Target, a DUF3848 domain-containing protein from Fusobacterium: MSKRKKNLEKVIQQCQKTLDRIDEELTKPEPKLTPYDIEMGNFDEVPRLILKEAKKQIKIMMQVLDKNEYMPDYIYPLIDSYLIDTELCDLLFETESIYKKYT

Starting nanobody, numbered sequentially: DVQLVESGGGLVQPGGSLRLSCAYSGSLLINAVMDWYRQAPGKERELVAGITRDIVLDADSTNYADSVKGRFTISRDSAKNTVYLQMNSLKPEDTAVYYCNARESYGGLIDDYWGQGTQVTVSS

All structures and outcomes here are computed predictions, not laboratory measurements.

## Step 1

The binder receives Asn31→Met, Val56→Gly and Tyr106→Trp. On the target, Asn31 (CDR1) hydrogen-bonds to Gln63's backbone, Val56 (CDR2) meets Lys59 and Ile60, and Tyr106 (CDR3) meets Arg4 and Leu8. The combination is expected to hurt badly. No reliable pose emerges, perhaps because all three loops are disturbed.

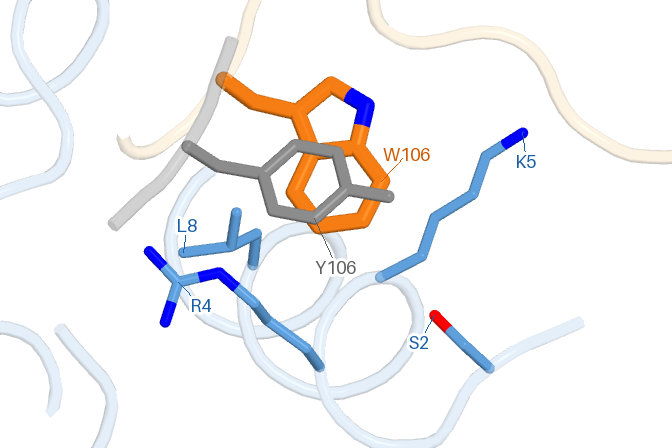
Tyr106→Trp (old side chain gray, new orange) beside target Arg4, Lys5 and Leu8 (blue). Only one of the repeated predictions is pictured each time, with dashes for its possible hydrogen bonds; the text counts only contacts that most of the models share.

## Step 2

Asp54→Met and Gly107→Gln alter residues that graze the target at Gln63 and at Arg4 and Asp66, respectively; Tyr106→Gln removes the ring against target Leu8. This is expected to hurt severely. The binder's placement is uncertain, possibly through lost aromatic packing.

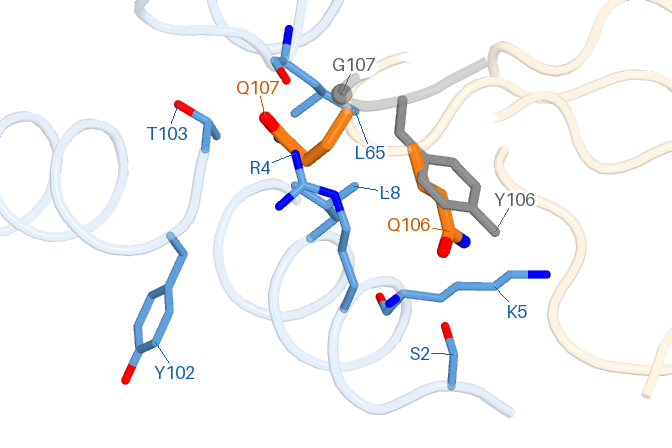
Tyr106→Gln and Gly107→Gln, overlaid on the earlier pose, near target Arg4 and Leu8.

## Step 3

The replacements are Val33→Pro, Ile55→Leu and Gly107→Pro. Val33 has no stable contact, while Ile55 rests against target Lys59, Met62 and Gln63. Together they are expected to help, and this design becomes the incumbent.

Leu55 keeps target Met62 and Gln63. Pro107 gains a backbone hydrogen bond to target Arg4 and packing against Asp66. Tyr106 trades target Arg4 for Leu65, Leu109 reaches target Lys5, and Arg53 loses its bond to target Gln63. Proline may stiffen CDR3 in a suitable shape, though no replacement is isolated.

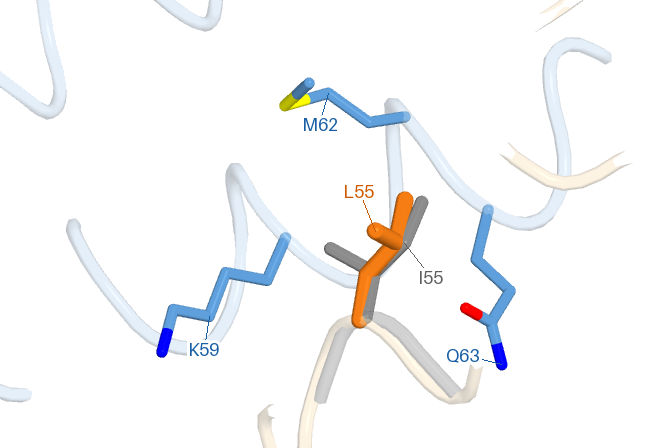
Ile55→Leu beside target Lys59, Met62 and Gln63.

## Step 4

Leu29→Asp, Leu55→Val and Pro107→Thr change two newly installed residues and a CDR1 leucine lying against target Leu8, Glu9 and Ile12. They are expected to hurt greatly. There is no dependable pose; aspartate plausibly suits neither the hydrophobic patch nor the nearby glutamate.

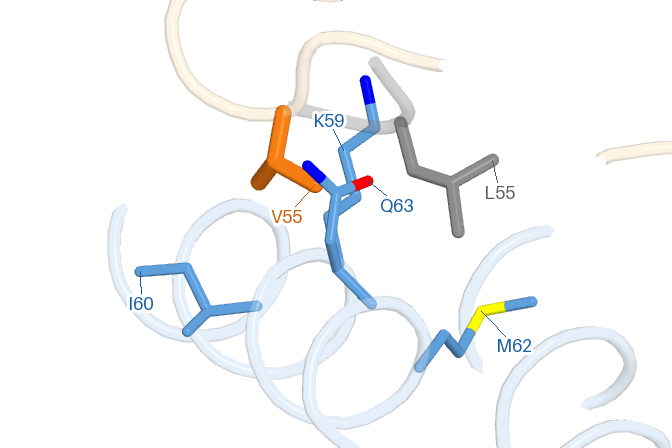
Leu55→Val, overlaid on the earlier pose, near target Met62 and Gln63.

## Step 5

Next come Leu29→Glu, Asn31→Trp and Tyr106→Leu. Leu29 and Tyr106 share target Leu8, and Asn31 bonds to target Gln63. The set is expected to hurt heavily. Glu29 disengages, Trp31 contacts target Ile12 and Met62, and Ile30 loses Ile12, while Leu106 meets target Lys5 and Leu8. Again, an acid seems ill suited to position 29.

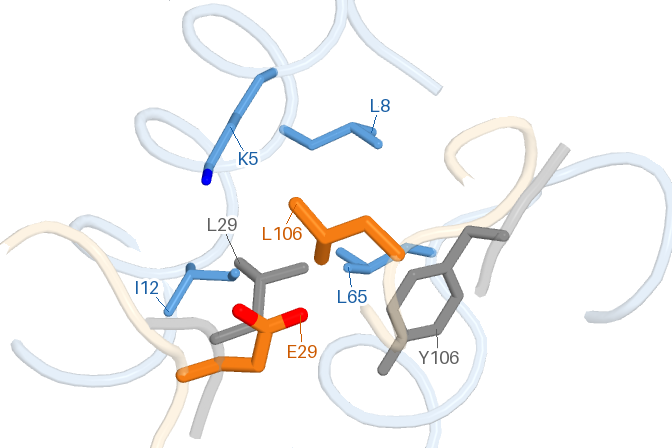
Tyr106→Leu and Leu29→Glu near target Leu8 and Ile12, with the old binder overlaid on the new pose.

## Step 6

Leu28→Thr and Arg53→Gln, at residues just brushing target Lys5 and Gln63 respectively, accompany Leu55→Val. These are expected to hurt sharply. The pose is unresolved, but valine may be too short to cover target Met62.

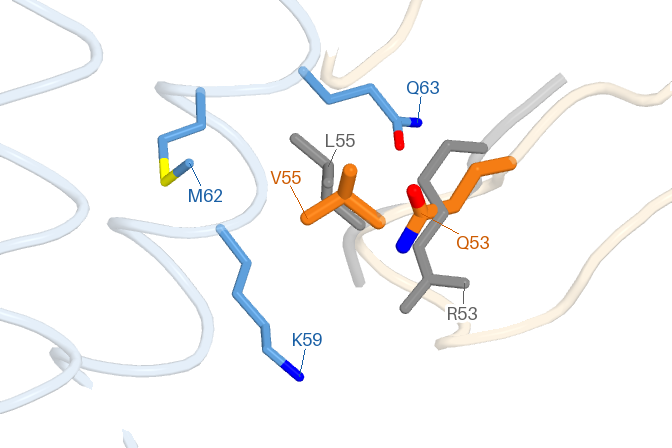
Leu55→Val and Arg53→Gln near target Met62 and Gln63.

## Step 7

Asp54→Thr, Leu55→Ile and Pro107→Glu alter two neighbors of target Gln63 and the proline against target Asp66. The trio is expected to hurt badly. No trustworthy complex results; repulsion between Glu107 and target Asp66 is one possibility.

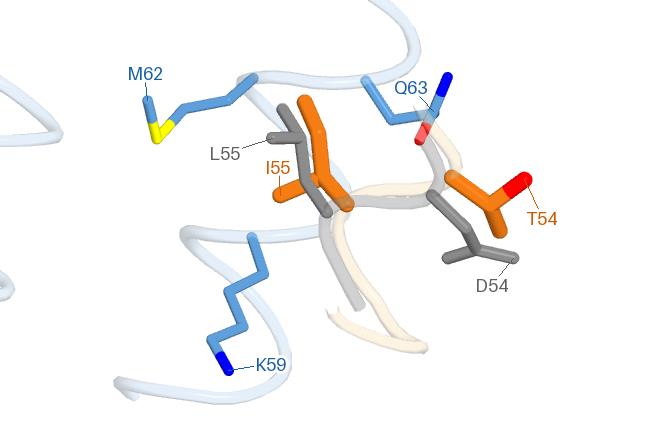
Leu55→Ile and Asp54→Thr beside target Lys59, Met62 and Gln63.

## Step 8

Ser27→Leu, Asn31→Ile and Pro107→Tyr replace hydrogen-bonding residues, with Ser27 engaging target Lys5 and Glu9. This is expected to hurt a great deal. Placement is unreliable, perhaps because leucine and isoleucine side chains cannot hydrogen-bond.

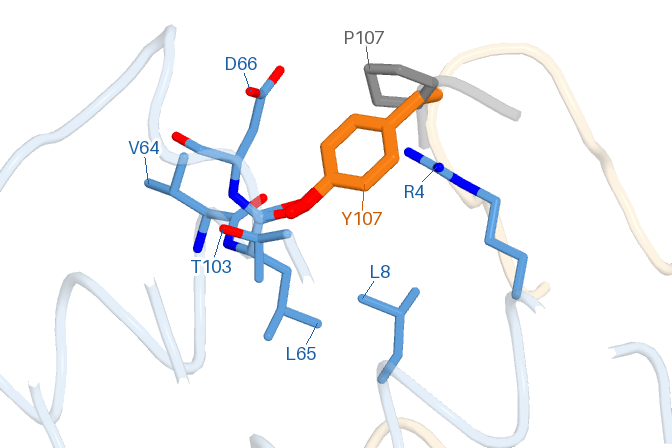
Pro107→Tyr near target Arg4, Leu65 and Asp66.

## Step 9

Leu55→Ile and Pro107→Gly restore starting residues opposite target Met62 and Arg4, while Ile110→Ser changes one without stable contacts. The result is expected to hurt. Ile55 regains target Lys59, but Gly107 only skims Arg4 and Tyr106 loses target Leu65, suggesting a looser CDR3.

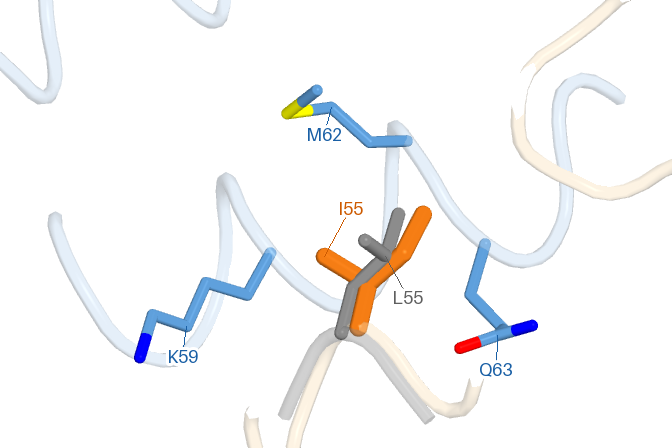
Leu55→Ile beside target Lys59, Met62 and Gln63.

## Step 10

Leu29→Phe, Ile30→Pro and Leu57→Asp change two residues against target Ile12 and, in CDR2, one with no lasting contact. They are expected to help, and all three pass into the new incumbent.

Phe29 spans target Lys5, Leu8, Ile12 and Leu65, and Pro30 keeps Ile12. Asp57 stays unengaged, but Asp58 gains a salt bridge to target Lys59, and Tyr106 adds target Val64. The larger ring may fill the hydrophobic patch better, although its companions could contribute.

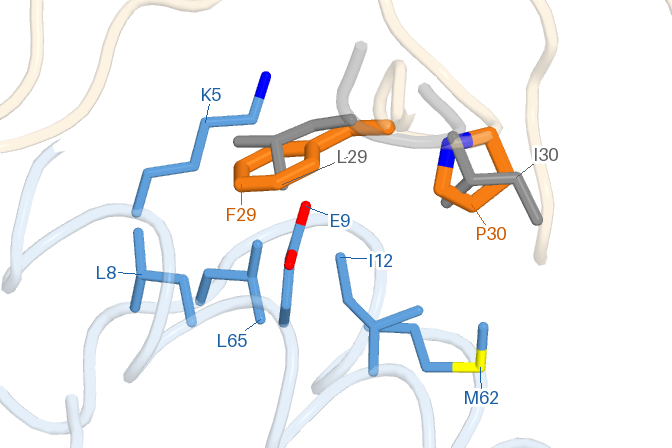
Leu29→Phe and Ile30→Pro near target Leu8, Ile12 and Leu65.

## Step 11

Ser27→His, Phe29→Leu and Gly108→Gln alter the partner of target Glu9, the new ring, and a glycine grazing target Arg4. The change is expected to hurt severely. His27 retains the hydrogen bonds and Gln108 leans on target Arg4, but Leu29 hardly reaches the patch, which may outweigh the added contacts.

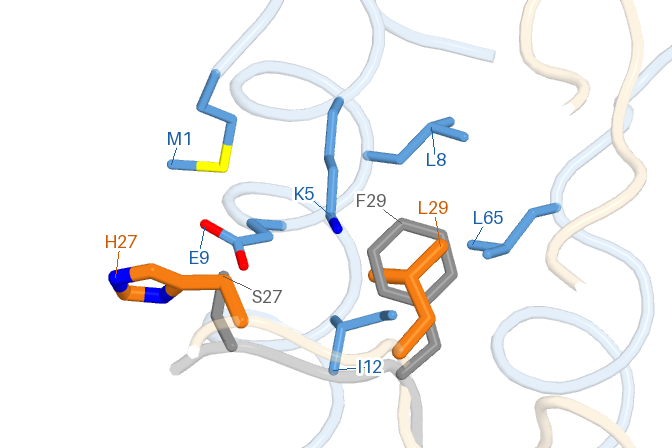
Phe29→Leu and Ser27→His near target Leu8, Glu9 and Ile12.

## Step 12

Ser27→Glu, Asn31→Gln and Leu55→Ile revisit the partners of target Glu9 and Gln63. They are expected to hurt. Glu27 loses the Glu9 bond, plausibly through charge repulsion, and Gln31 bonds to target Met62's backbone instead. The Asp58 salt bridge and a hydrogen bond from Tyr113 to target Lys5 also disappear.

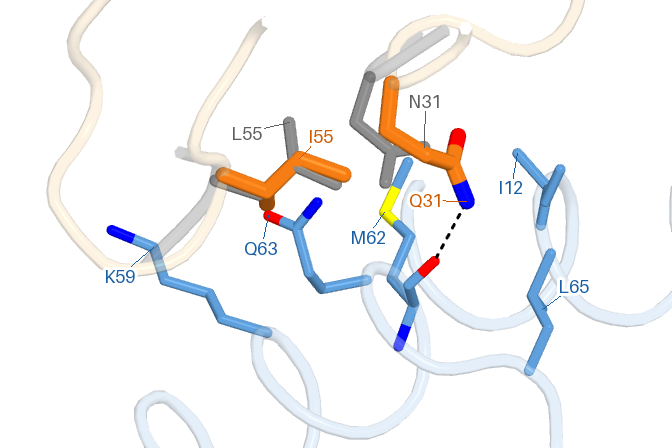
Leu55→Ile and Asn31→Gln beside target Met62 and Gln63.

## Step 13

Phe29→Leu, Leu55→His and Gly108→Ile act opposite target Leu8, Met62 and Arg4, respectively. This set is expected to hurt greatly. No credible pose remains, possibly because two hydrophobic contacts are weakened together.

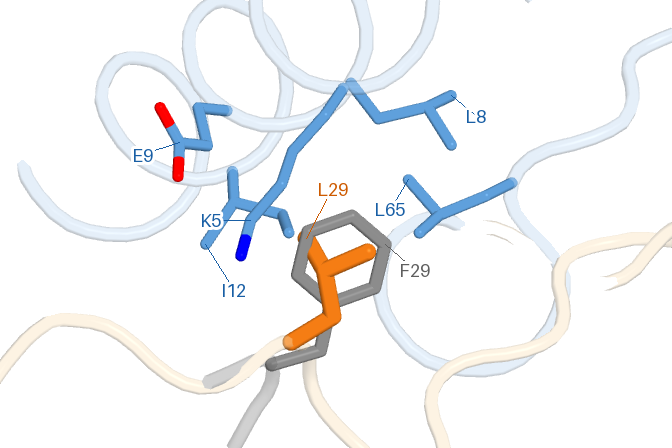
Phe29→Leu near target Leu8, Ile12 and Leu65.

## Step 14

Leu55→Tyr comes with Leu109→Trp and Tyr113→Gln, which replace two partners of target Lys5. Jointly they are expected to hurt badly. The arrangement is uncertain; large rings may not fit where the leucines sit.

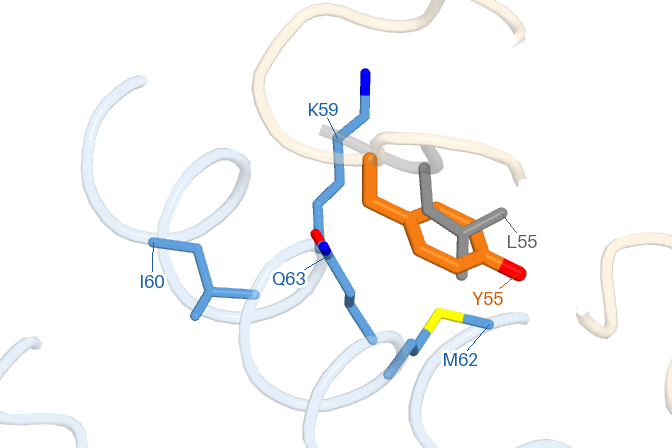
Leu55→Tyr beside target Lys59, Met62 and Gln63.

## Step 15

Leu55→Ser, Val56→Asp and Leu109→Gln put polar groups where the binder lies against the target's Lys59–Gln63 stretch and Lys5. Doing so is expected to hurt heavily. The binder finds no convincing position, probably for lack of nonpolar packing.

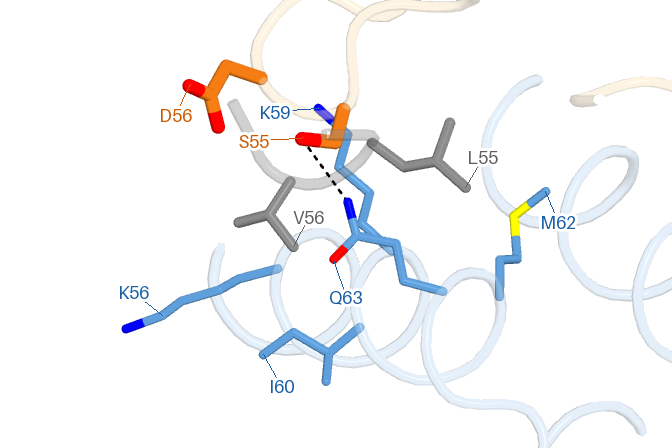
Leu55→Ser and Val56→Asp near target Lys59, Ile60 and Met62.

## Step 16

Asp58→Glu lengthens the acid paired with target Lys59, alongside Gly108→Asp near target Arg4 and Tyr113→Lys at target Lys5. These are expected to hurt sharply. Without a reliable pose, repulsion between Lys113 and target Lys5 is only a guess.

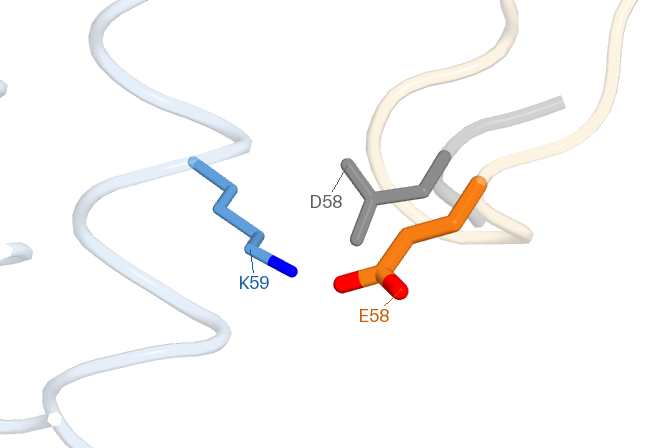
Asp58→Glu, overlaid on the earlier pose, beside target Lys59.

## Step 17

Pro30→Ser, Val56→Ile and Gly108→Lys change residues facing target Ile12, Ile60 and Arg4, respectively. The combination is expected to hurt severely. Placement is unclear; a more flexible CDR1 or a positive charge beside Arg4 could contribute.

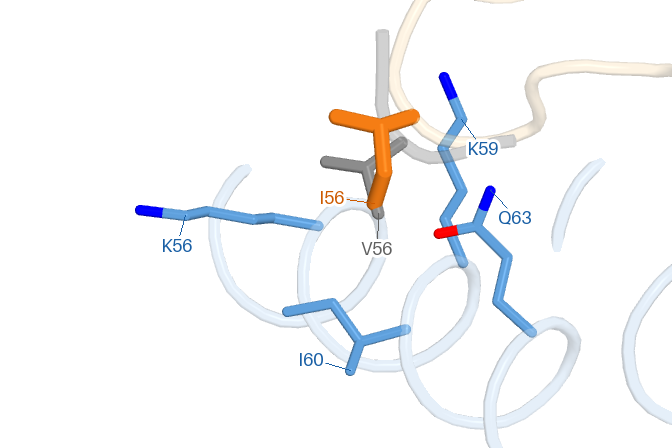
Val56→Ile near target Lys59 and Ile60.

## Step 18

Asp54→His, at the edge of target Gln63, joins Leu109→Trp and Tyr113→Trp, both at target Lys5. They are expected to hurt a great deal. His54 stays peripheral, Trp109 disengages and Trp113 merely brushes Lys5, suggesting that tryptophan fits poorly around this lysine.

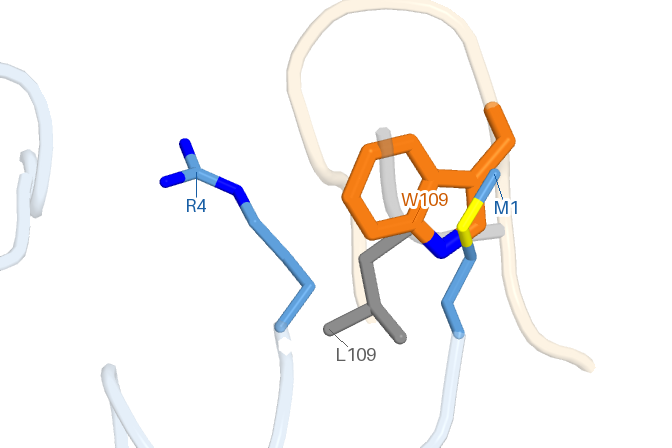
Leu109→Trp near target Met1 and Arg4, with the old binder overlaid on the new pose.

## Step 19

Phe29→Leu and Gly108→Lys return with Glu104→Asp, which shortens a salt-bridge partner of target Lys5. This is expected to hurt badly. Asp104 keeps the bridge, Lys108 finds no stable partner, and Leu29 holds only target Ile12, so reduced packing is a plausible cause.

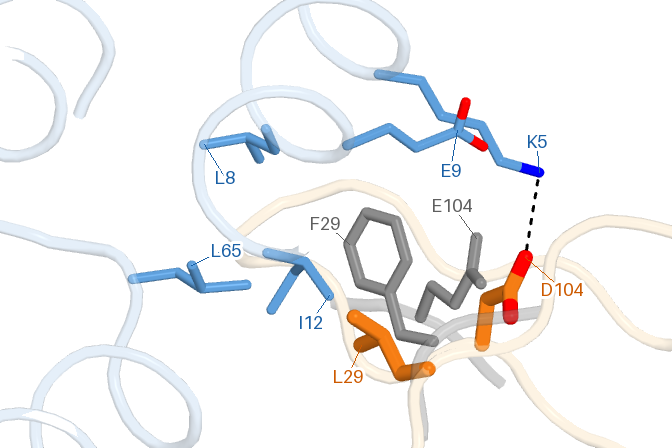
Phe29→Leu and Glu104→Asp near target Lys5, Leu8 and Ile12.

## Final design

The best design is the incumbent from step 10, carrying Leu29→Phe, Ile30→Pro, Val33→Pro, Ile55→Leu, Leu57→Asp and Gly107→Pro. Together these are expected to help greatly relative to the start, and the interface is confidently predicted.

Final sequence: DVQLVESGGGLVQPGGSLRLSCAYSGSLFPNAPMDWYRQAPGKERELVAGITRDLVDDADSTNYADSVKGRFTISRDSAKNTVYLQMNSLKPEDTAVYYCNARESYPGLIDDYWGQGTQVTVSS

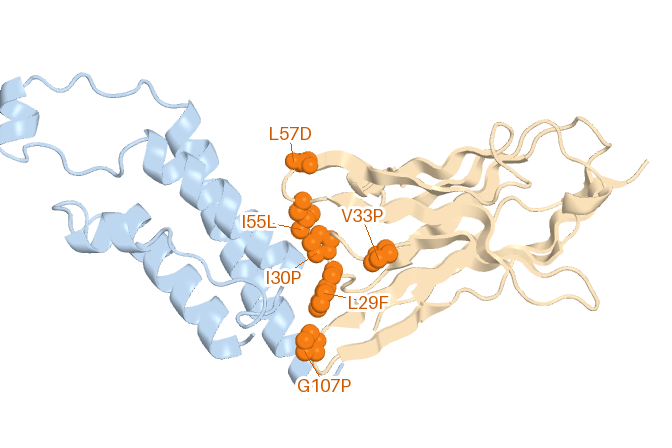
The final complex, with the target pale blue, the binder pale orange and changed side chains as orange spheres.

## What the target wants

The predictions favor hydrophobic cover over two target helices and the adjoining Leu65. Aromatic Phe29 and Tyr106 share target Leu8 and Leu65, Pro30 meets target Ile12, Leu55 covers target Met62 and Gln63, and Val56 covers target Lys59 and Ile60. Proline is favored at binder position 107, against target Arg4 and Asp66.

Polar partners complete the modelled interface: small hydrogen-bonding Ser27 and Asn31 for target Glu9 and Gln63, and acidic Asp58 and Glu104 for target Lys59 and Lys5. The binder's Leu109 and Tyr113 also hold Lys5.

The predictions disfavor acids at binder positions 27 and 29, tryptophan at 109, and departures from Leu55, Val56, Tyr106, Pro107 or Gly108. Replacements always come in threes, so these preferences are inferences. Every return from Phe29 to leucine, for example, also replaces Gly108, whose flexibility may matter despite its scant contact.